# Nanobody design against an Alteromonas 2Fe-2S protein

An arginine projects from a helix at this site on the target, a 2Fe-2S iron-sulfur cluster-binding protein from Alteromonas. The starting nanobody surrounds it with aromatic side chains and meets its charge with an aspartate.

Target sequence: MSHTIRITLDEVRKKPQVILKTMEDKRSAPESHCRGGHCGVCKCTLKAGKVRYLREPLAFLDDHEFLPCVSIPDTETVEIELEAG

Starting nanobody: QVQLVESGGGSAQPGGSLRLSCAVSGSLDNLITIGWFRQAPGKQRELVARIRSSGGTPNYADSVKGRFTISRDNGWNTVYLQSNSLKPEDSAVYYCNVFLYDIEEEELYDYWGQGTQVTVSS

The predicted pose of the binder on its target:
């Protein structure tokens, strides 16, 4: 079962970290392995908003997919869909 | 290391204007956002206006939309807040804020100035 979480630019600024870490704080994070943007295990669907990458994503991504392990919000709010395990 | 120095605060009458400036020194190679926050006595610090380095429309607090305008010079060395139609509820210490990514340290940083007081008489 999938669910959606919201992350704001301001909460990432207040606790400086990538989106994956903020998702882990909310106990709503995907599985991750490399956490460096090259394996793609952490990929999620971006339902709304935009992200900015802090390092080049090397994993293959479909439209609307992104890597929370190497990104931060680039809009005031992002909405992320997670696949149910 | 980034340093921020605010200026342009002071006293104003209701309906008046002040132009706040933030002088930015240090490396901004990977700037994410720059903007203004404010804190009135007994309240939490709140966003006033913010620009993202990626572009797009600045974000403004609802309480200042249409009255305040954020801008910057081409080099990001100075950021301005043009504050028009001032109200007593705009009285606060105004802080300049920079959020950036240091690619060498692989760290995100949140920098603040020391603030400038704006006082609008009732």
């Amino acid at each position: 079962m999938s669910h959606t979480i919201r992350i704001t630019l301001d909460e990432v600024r207040k606790k400086p970290q990538v989106i994956l870490k903020t998702m882990e704080d909310k106990r709503s994070a995907p599985e991750s392995h490399c956490r460096g943007g090259h394996c793609g295990v952490c990929k999620c669907t971006l339902k709304a908003g935009k992200v900015r990458y802090l390092r080049e994503p090397l994993a293959f991504l479909d439209d609307h997919e992104f890597l929370p392990c190497v990104s931060i919000p680039d809009t005031e709010t992002v909405e992320i869909e997670l696949e149910a395990g | 290391q980034v340093q921020l120095v605010e200026s342009g605060g002071g006293s104003a009458q209701p309906g008046g204007s002040l132009r706040l400036s933030c002088a930015v020194s240090g490396s901004l190679d990977n700037l994410i956002t720059i903007g203004w926050f404010r804190q009135a006595p007994g309240k939490q610090r709140e966003l006033v206006a913010r620009i993202r380095s990626s572009g797009g429309t600045p974000n403004y607090a609802d309480s200042v939309k249409g009255r305040f305008t954020i801008s910057r010079d081409n080099g990001w060395n100075t950021v301005y807040l043009q504050s028009n139609s001032l109200k007593p509820e705009d009285s606060a210490v105004y802080y300049c804020n920079v959020f950036l990514y240091d690619i060498e340290e692989e760290e995100l940083y949140d920098y603040w100035g020391q603030g400038t007081q704006v006082t609008v008489s009732s």

That arginine is target R13. Numbering is sequential along each chain, with no antibody scheme, and both chains have an R52. All structures and outcomes here are computed, and none has been confirmed by experiment. Each mutant is made from the incumbent, the best design so far, and its mutations are carried forward only if it displaces that design.

## S54->V

Binder S54, in CDR2, hydrogen bonds to target R52 and D74. Judged against the incumbent, S54->V confers greatly diminished predicted binding. The mutant cannot be placed on the target with confidence. Valine has no hydroxyl, so the loss of hydrogen bonding is a likely cause.

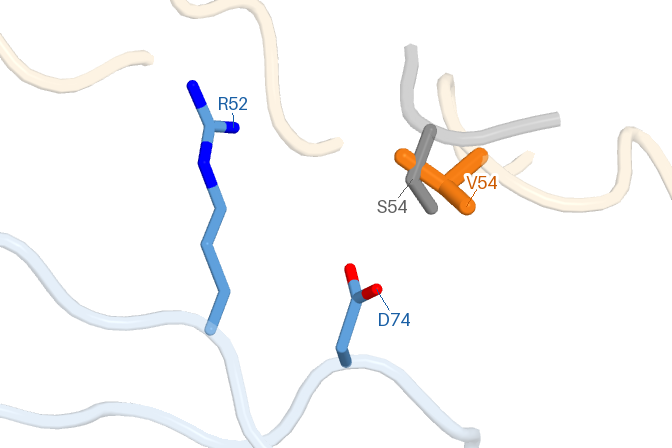
Binder S54->V is shown with the old side chain in gray, the new one in orange, and target R52 and D74 in blue. In every panel, a dashed line is a polar contact in that particular model; the discussion ignores those that don't recur across predictions.

## T33->S and S54->V

Binder T33, in CDR1, only grazes target L9, while binder S54 bonds to target R52 and D74. Predicted binding after T33->S and S54->V is far worse than that of the incumbent, and no reliable complex emerges. The valine does comparable harm alone, so little can be learned about T33->S.

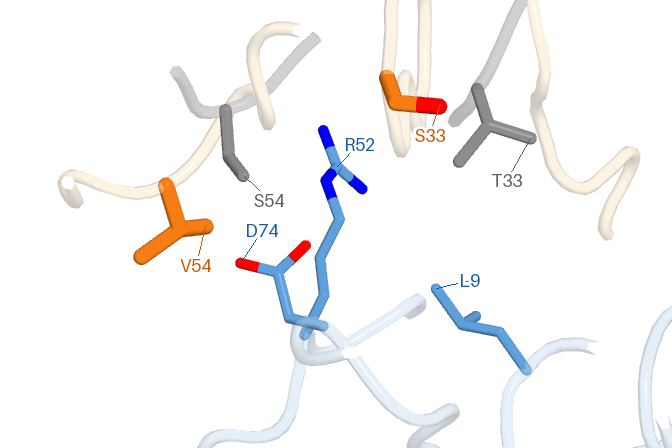
Binder T33->S and S54->V are shown with target L9, R52 and D74.

## L31->E and I32->Q

In CDR1, binder L31 makes a backbone hydrogen bond to target R52, and binder I32 rests against target R52 and I72. The predicted effect of L31->E and I32->Q on binding is a large reduction. The binding mode becomes uncertain. A backbone bond can in principle survive a change of side chain, which casts suspicion on the loss of the nonpolar isoleucine, but the two mutations are not separated.

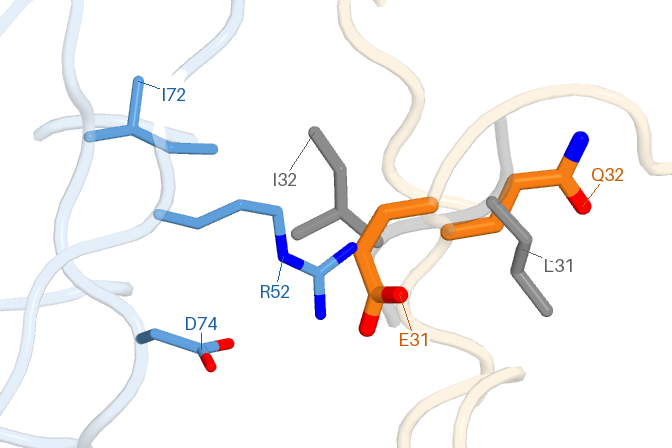
Binder L31->E and I32->Q are overlaid on the earlier design's pose, beside target R52, I72 and D74.

## R50->L

Binder R50, in CDR2, lies against target L9 and forms salt bridges with target D10 and E76, close to the like charge of target R13. Consider R50->L, which is predicted to worsen binding sharply. No dependable arrangement of the chains remains. Leucine offers the acidic residues no polar partner, which probably outweighs any relief of repulsion.

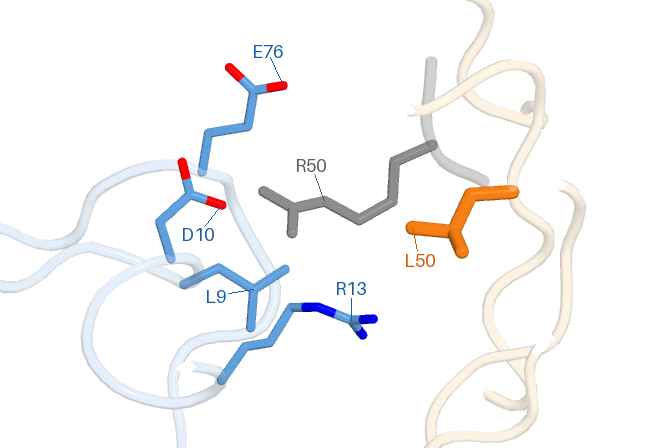
Binder R50->L is shown among target L9, D10, R13 and E76.

## R50->E and E106->I

Binder R50 pairs with target D10 and E76, and binder E106, in CDR3, pairs with target R55. With R50->E and E106->I, the modelled grip on the target loosens greatly, leaving no trustworthy contacts to read. A glutamate facing acidic residues is plausibly repelled, although the lost CDR3 salt bridge may contribute.

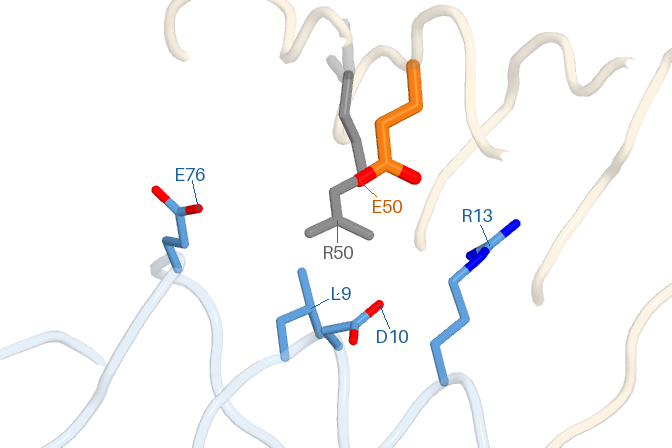
Binder R50->E is shown among target L9, D10, R13 and E76.

## F99->H

Binder F99, in CDR3, sets its ring against target V12, R13 and P16. The F99->H mutant is expected to bind far less strongly than the incumbent, and its position on the target is unresolved. Histidine keeps a flat ring but is smaller and more polar, probably a poor match for valine, proline and the hydrocarbon stem of arginine.

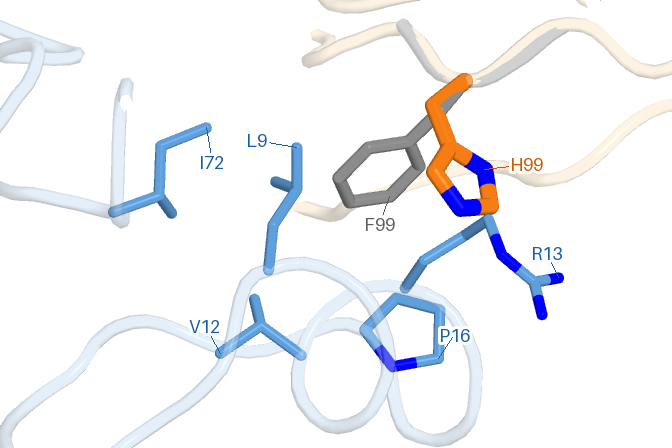
Binder F99->H is overlaid on the earlier design's pose, near target L9, V12, R13, P16 and I72.

## N30->D

Binder N30, in CDR1, has no persistent contact with the target. Judged against the incumbent, N30->D confers improved predicted binding. The aspartate forms a salt bridge with target R52. Since it has nearly the shape of asparagine, the gain probably comes from placing a negative charge near that arginine without adding bulk. This mutant becomes the incumbent.

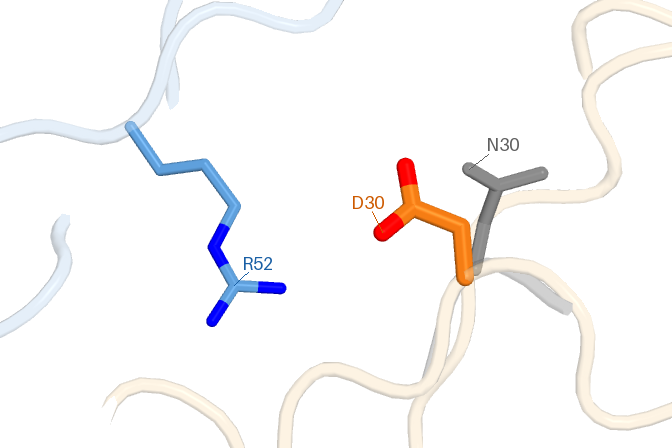
Binder N30->D is shown beside target R52.

## S54->A

In the new incumbent, binder S54 hydrogen bonds to target D74. Computed binding after S54->A is far worse than that of the incumbent, with no well-defined complex. Alanine is small, so crowding cannot easily explain both this result and that of valine. Both lack the hydroxyl, which points to the bond with target D74.

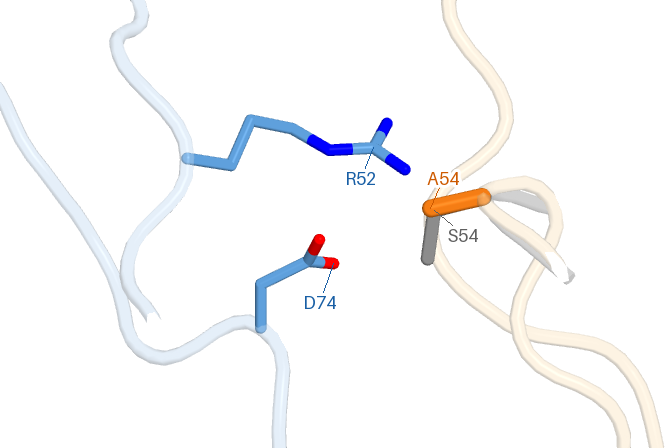
Binder S54->A is shown with target R52 and D74.

## I34->M

Binder I34, in CDR1, makes no lasting contact with the target. The predicted effect of I34->M on binding is roughly neutral. Methionine does not engage the target either, so this exchange of nonpolar side chains probably leaves the interface undisturbed. The incumbent keeps I34.

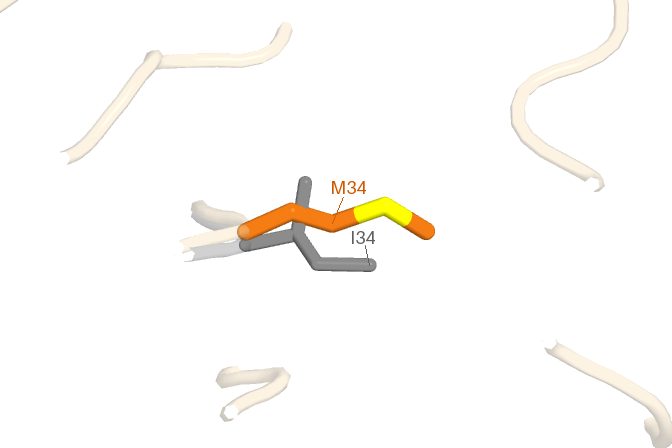
Binder I34->M is shown with no target residue close enough to draw.

## S53->Y and Y101->A

Binder S53, in CDR2, hydrogen bonds to target R52, and binder Y101, in CDR3, leans on target L54. Consider S53->Y with Y101->A, a pairing predicted to worsen binding severely. The nanobody finds no convincing placement. A large ring may not fit where serine sat, and alanine may leave the target leucine uncovered. Either or both could be responsible.

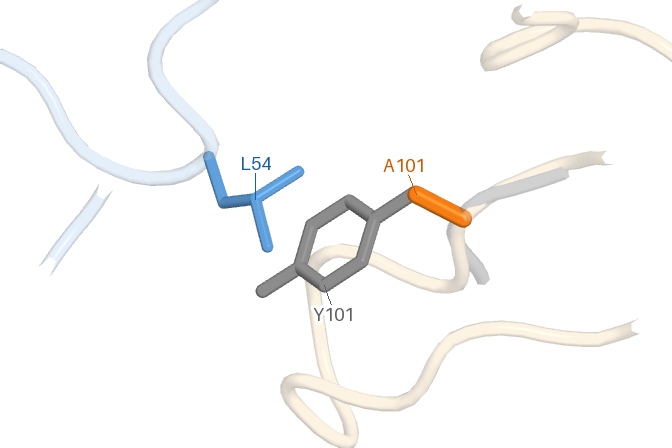
Binder Y101->A is shown beside target L54.

## F99->L

Binder F99 now touches target L9 as well as V12, R13 and P16. The modelled grip of the F99->L mutant loosens greatly, and its orientation is uncertain. Leucine is nonpolar, so hydrophobicity alone seems insufficient. The breadth and flatness of the phenyl ring probably matter too.

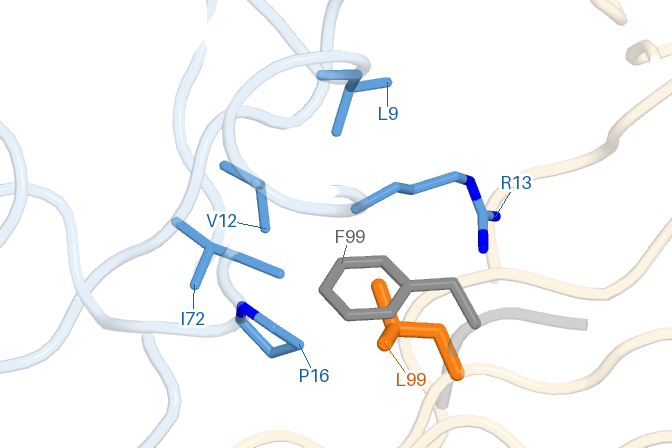
Binder F99->L is shown among target L9, V12, R13, P16 and I72.

## D110->N

Binder D110, in CDR3, sits against target R13 and forms a salt bridge with it. The D110->N mutant is expected to bind more strongly, and it becomes the incumbent, retaining N30->D.

Asparagine hydrogen bonds to both the backbone and the side chain of target R13. Elsewhere, binder R52 gains contact with target L9 and a salt bridge with target E76, while binder F99 loses touch with target L9. An amide can donate hydrogen bonds as well as accept them, which may suit this spot better than a carboxylate, though the other shifts could share the credit.

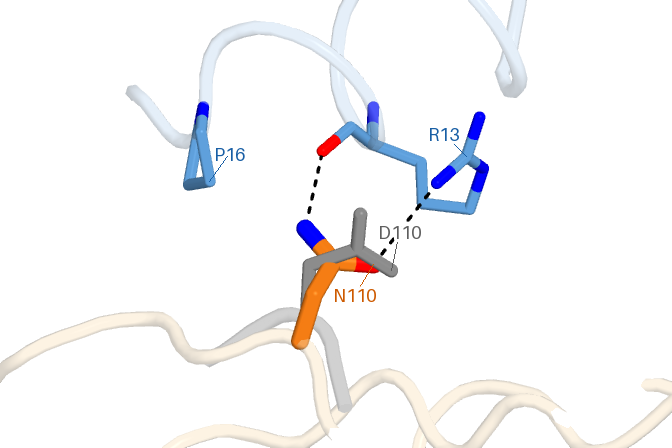
Binder D110->N is shown with target R13 and P16.

## R52->I

Binder R52, in CDR2, touches target L9, hydrogen bonds to the backbone of target D74 and pairs with target E76. Judged against the incumbent, R52->I confers greatly diminished predicted binding. The complex is too uncertain to assign contacts. Isoleucine gives up the polar interactions, and in this sequence it apparently gains too little in return.

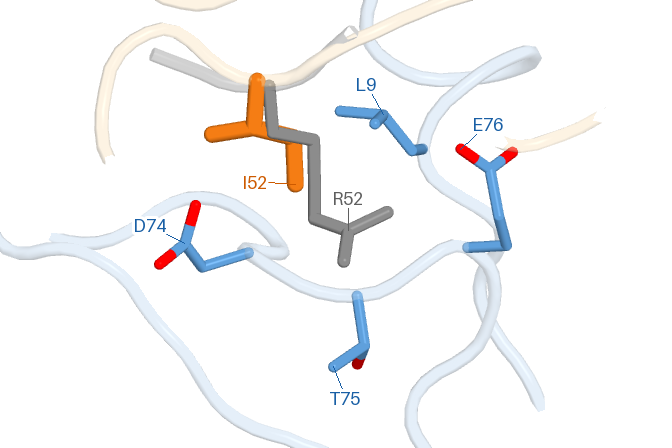
Binder R52->I is overlaid on the earlier design's pose, near target L9, D74, T75 and E76.

## F99->R

The ring of binder F99 covers target V12, R13 and P16. Predicted binding after F99->R is far worse than that of the incumbent, and no clear binding mode appears. Arginine removes the phenyl ring and brings a positive charge toward target R13, both plausible penalties.

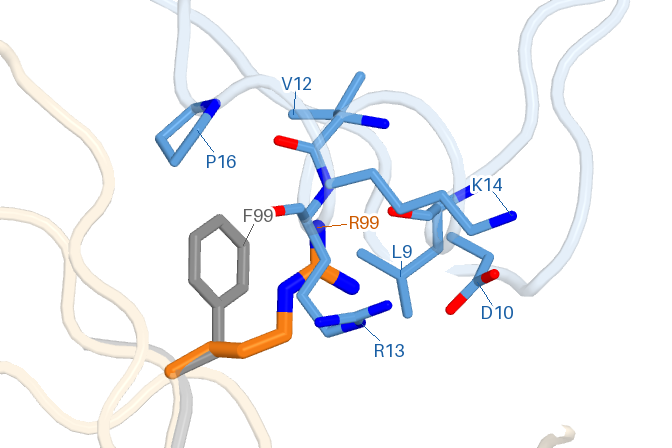
Binder F99->R is overlaid on the earlier design's pose, near target residues including V12, R13, K14 and P16.

## R50->H

Binder R50 still contacts target L9 and bridges to target D10 and E76, near target R13. The computed effect of R50->H on binding is about neutral, so the incumbent keeps R50.

Histidine rests against target E76 and hydrogen bonds to it. Binder R52 gains packing against target T75 and E76 but loses its bond to the target D74 backbone, and binder N110 loses its bond to the target R13 side chain. Keeping a polar partner for target E76 may explain why histidine is tolerated where leucine is not.

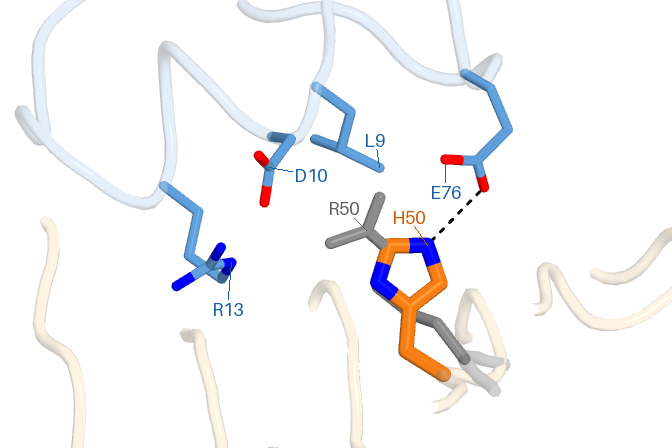
Binder R50->H is shown among target L9, D10, R13 and E76.

## R52->I and S54->V

Binder R52 reaches target L9, E76 and the backbone of D74, while binder S54 also bonds to target D74. Consider R52->I with S54->V, which is predicted to worsen binding greatly. The chains take up no reliable arrangement. Each mutation has already done harm alone, and together they remove the hydrogen bonds from CDR2 to target D74, a possible cause.

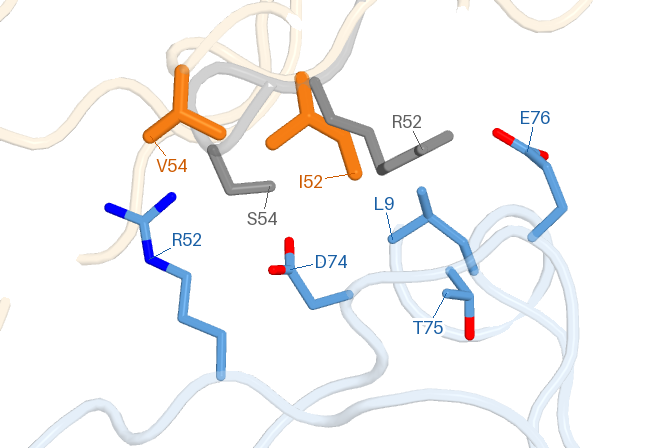
Binder R52->I and S54->V are overlaid on the earlier design's pose, near target L9, R52, D74, T75 and E76.

## R52->I and E105->L

Binder R52 engages target L9, D74 and E76, whereas binder E105, in CDR3, has no consistent target contact. With R52->I and E105->L, the modelled grip on the target tightens, and both mutations enter the incumbent.

Isoleucine nestles against target L9, D74, T75 and E76. New packing also appears between binder I32 and target R52, binder T33 and target L9, and binder R50 and target D10. A closer fit may compensate for the lost polar bonds. Yet R52->I alone does far worse from the same parent, so E105->L makes the difference in this pairing. Binder L105 has no stable target contact, so the contacts do not explain its role, and it is untested alone.

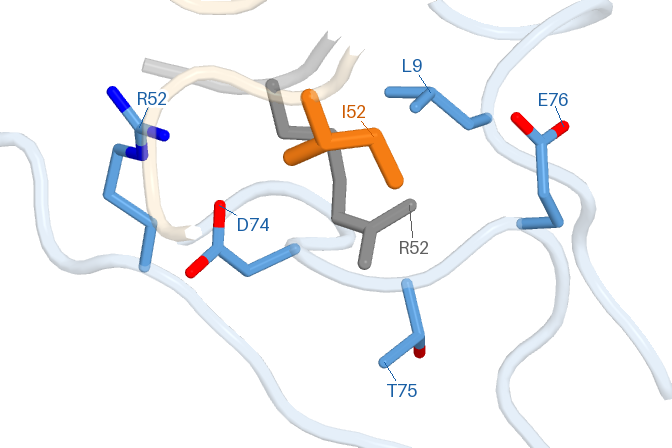
Binder R52->I is shown with target L9, R52, D74, T75 and E76.

## F99->Y

Binder F99 remains against target V12, R13 and P16. The F99->Y mutant is expected to bind far less strongly than the incumbent, and it cannot be positioned with any assurance. Tyrosine adds only a hydroxyl, which suggests that the ring tip has no spare room or no partner for a buried polar group.

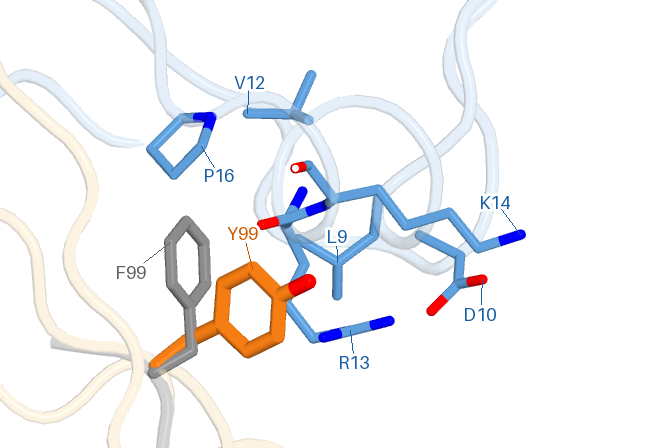
Binder F99->Y is overlaid on the earlier design's pose, near target residues including L9, V12, R13 and P16.

## N30->D, R52->I, E105->L and D110->N together

The best design overall carries these four mutations: QVQLVESGGGSAQPGGSLRLSCAVSGSLDDLITIGWFRQAPGKQRELVARIISSGGTPNYADSVKGRFTISRDNGWNTVYLQSNSLKPEDSAVYYCNVFLYDIELEELYNYWGQGTQVTVSS

Its predicted binding is far better than that of the starting nanobody, and its interface is modelled with confidence. Some earlier contacts are absent from it, including the salt bridges from binder D30 to target R52 and from binder E106 to target R55.

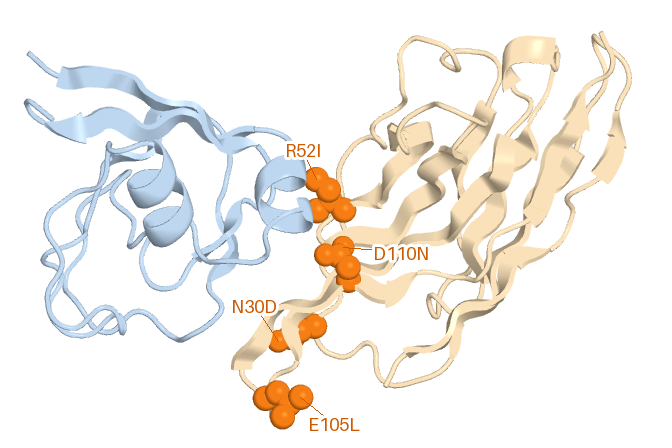
The whole final complex shows the target in pale blue, the binder in pale orange, and the side chains that differ from the start as orange spheres.

## What this target wants from a binder

Around target V12, R13 and P16, the predictions favor phenylalanine at binder position 99, where histidine, leucine, arginine and tyrosine all fare much worse. At binder 110 they prefer asparagine, bonding to the backbone and side chain of target R13, over aspartate.

Along the acidic part of the site, they favor serine at binder 54 for target D74, and a hydrogen bond donor, arginine or histidine, at binder 50 for target E76. Isoleucine at binder 52 is favored only in the company of E105->L. Without that partner, arginine is the safer choice.

Near target R52, the predictions favor aspartate at binder 30, although its salt bridge does not persist. Binder L31, I32, S53 and Y101 are worth keeping, with the caution that they are tested only in pairs. Binder F37, N59 and L108 also contact the target but are never varied.

The changes the predictions argue against most clearly are altering the ring at binder 99, removing the hydroxyl at binder 54, and putting an aliphatic or, probably, an acidic side chain at binder 50.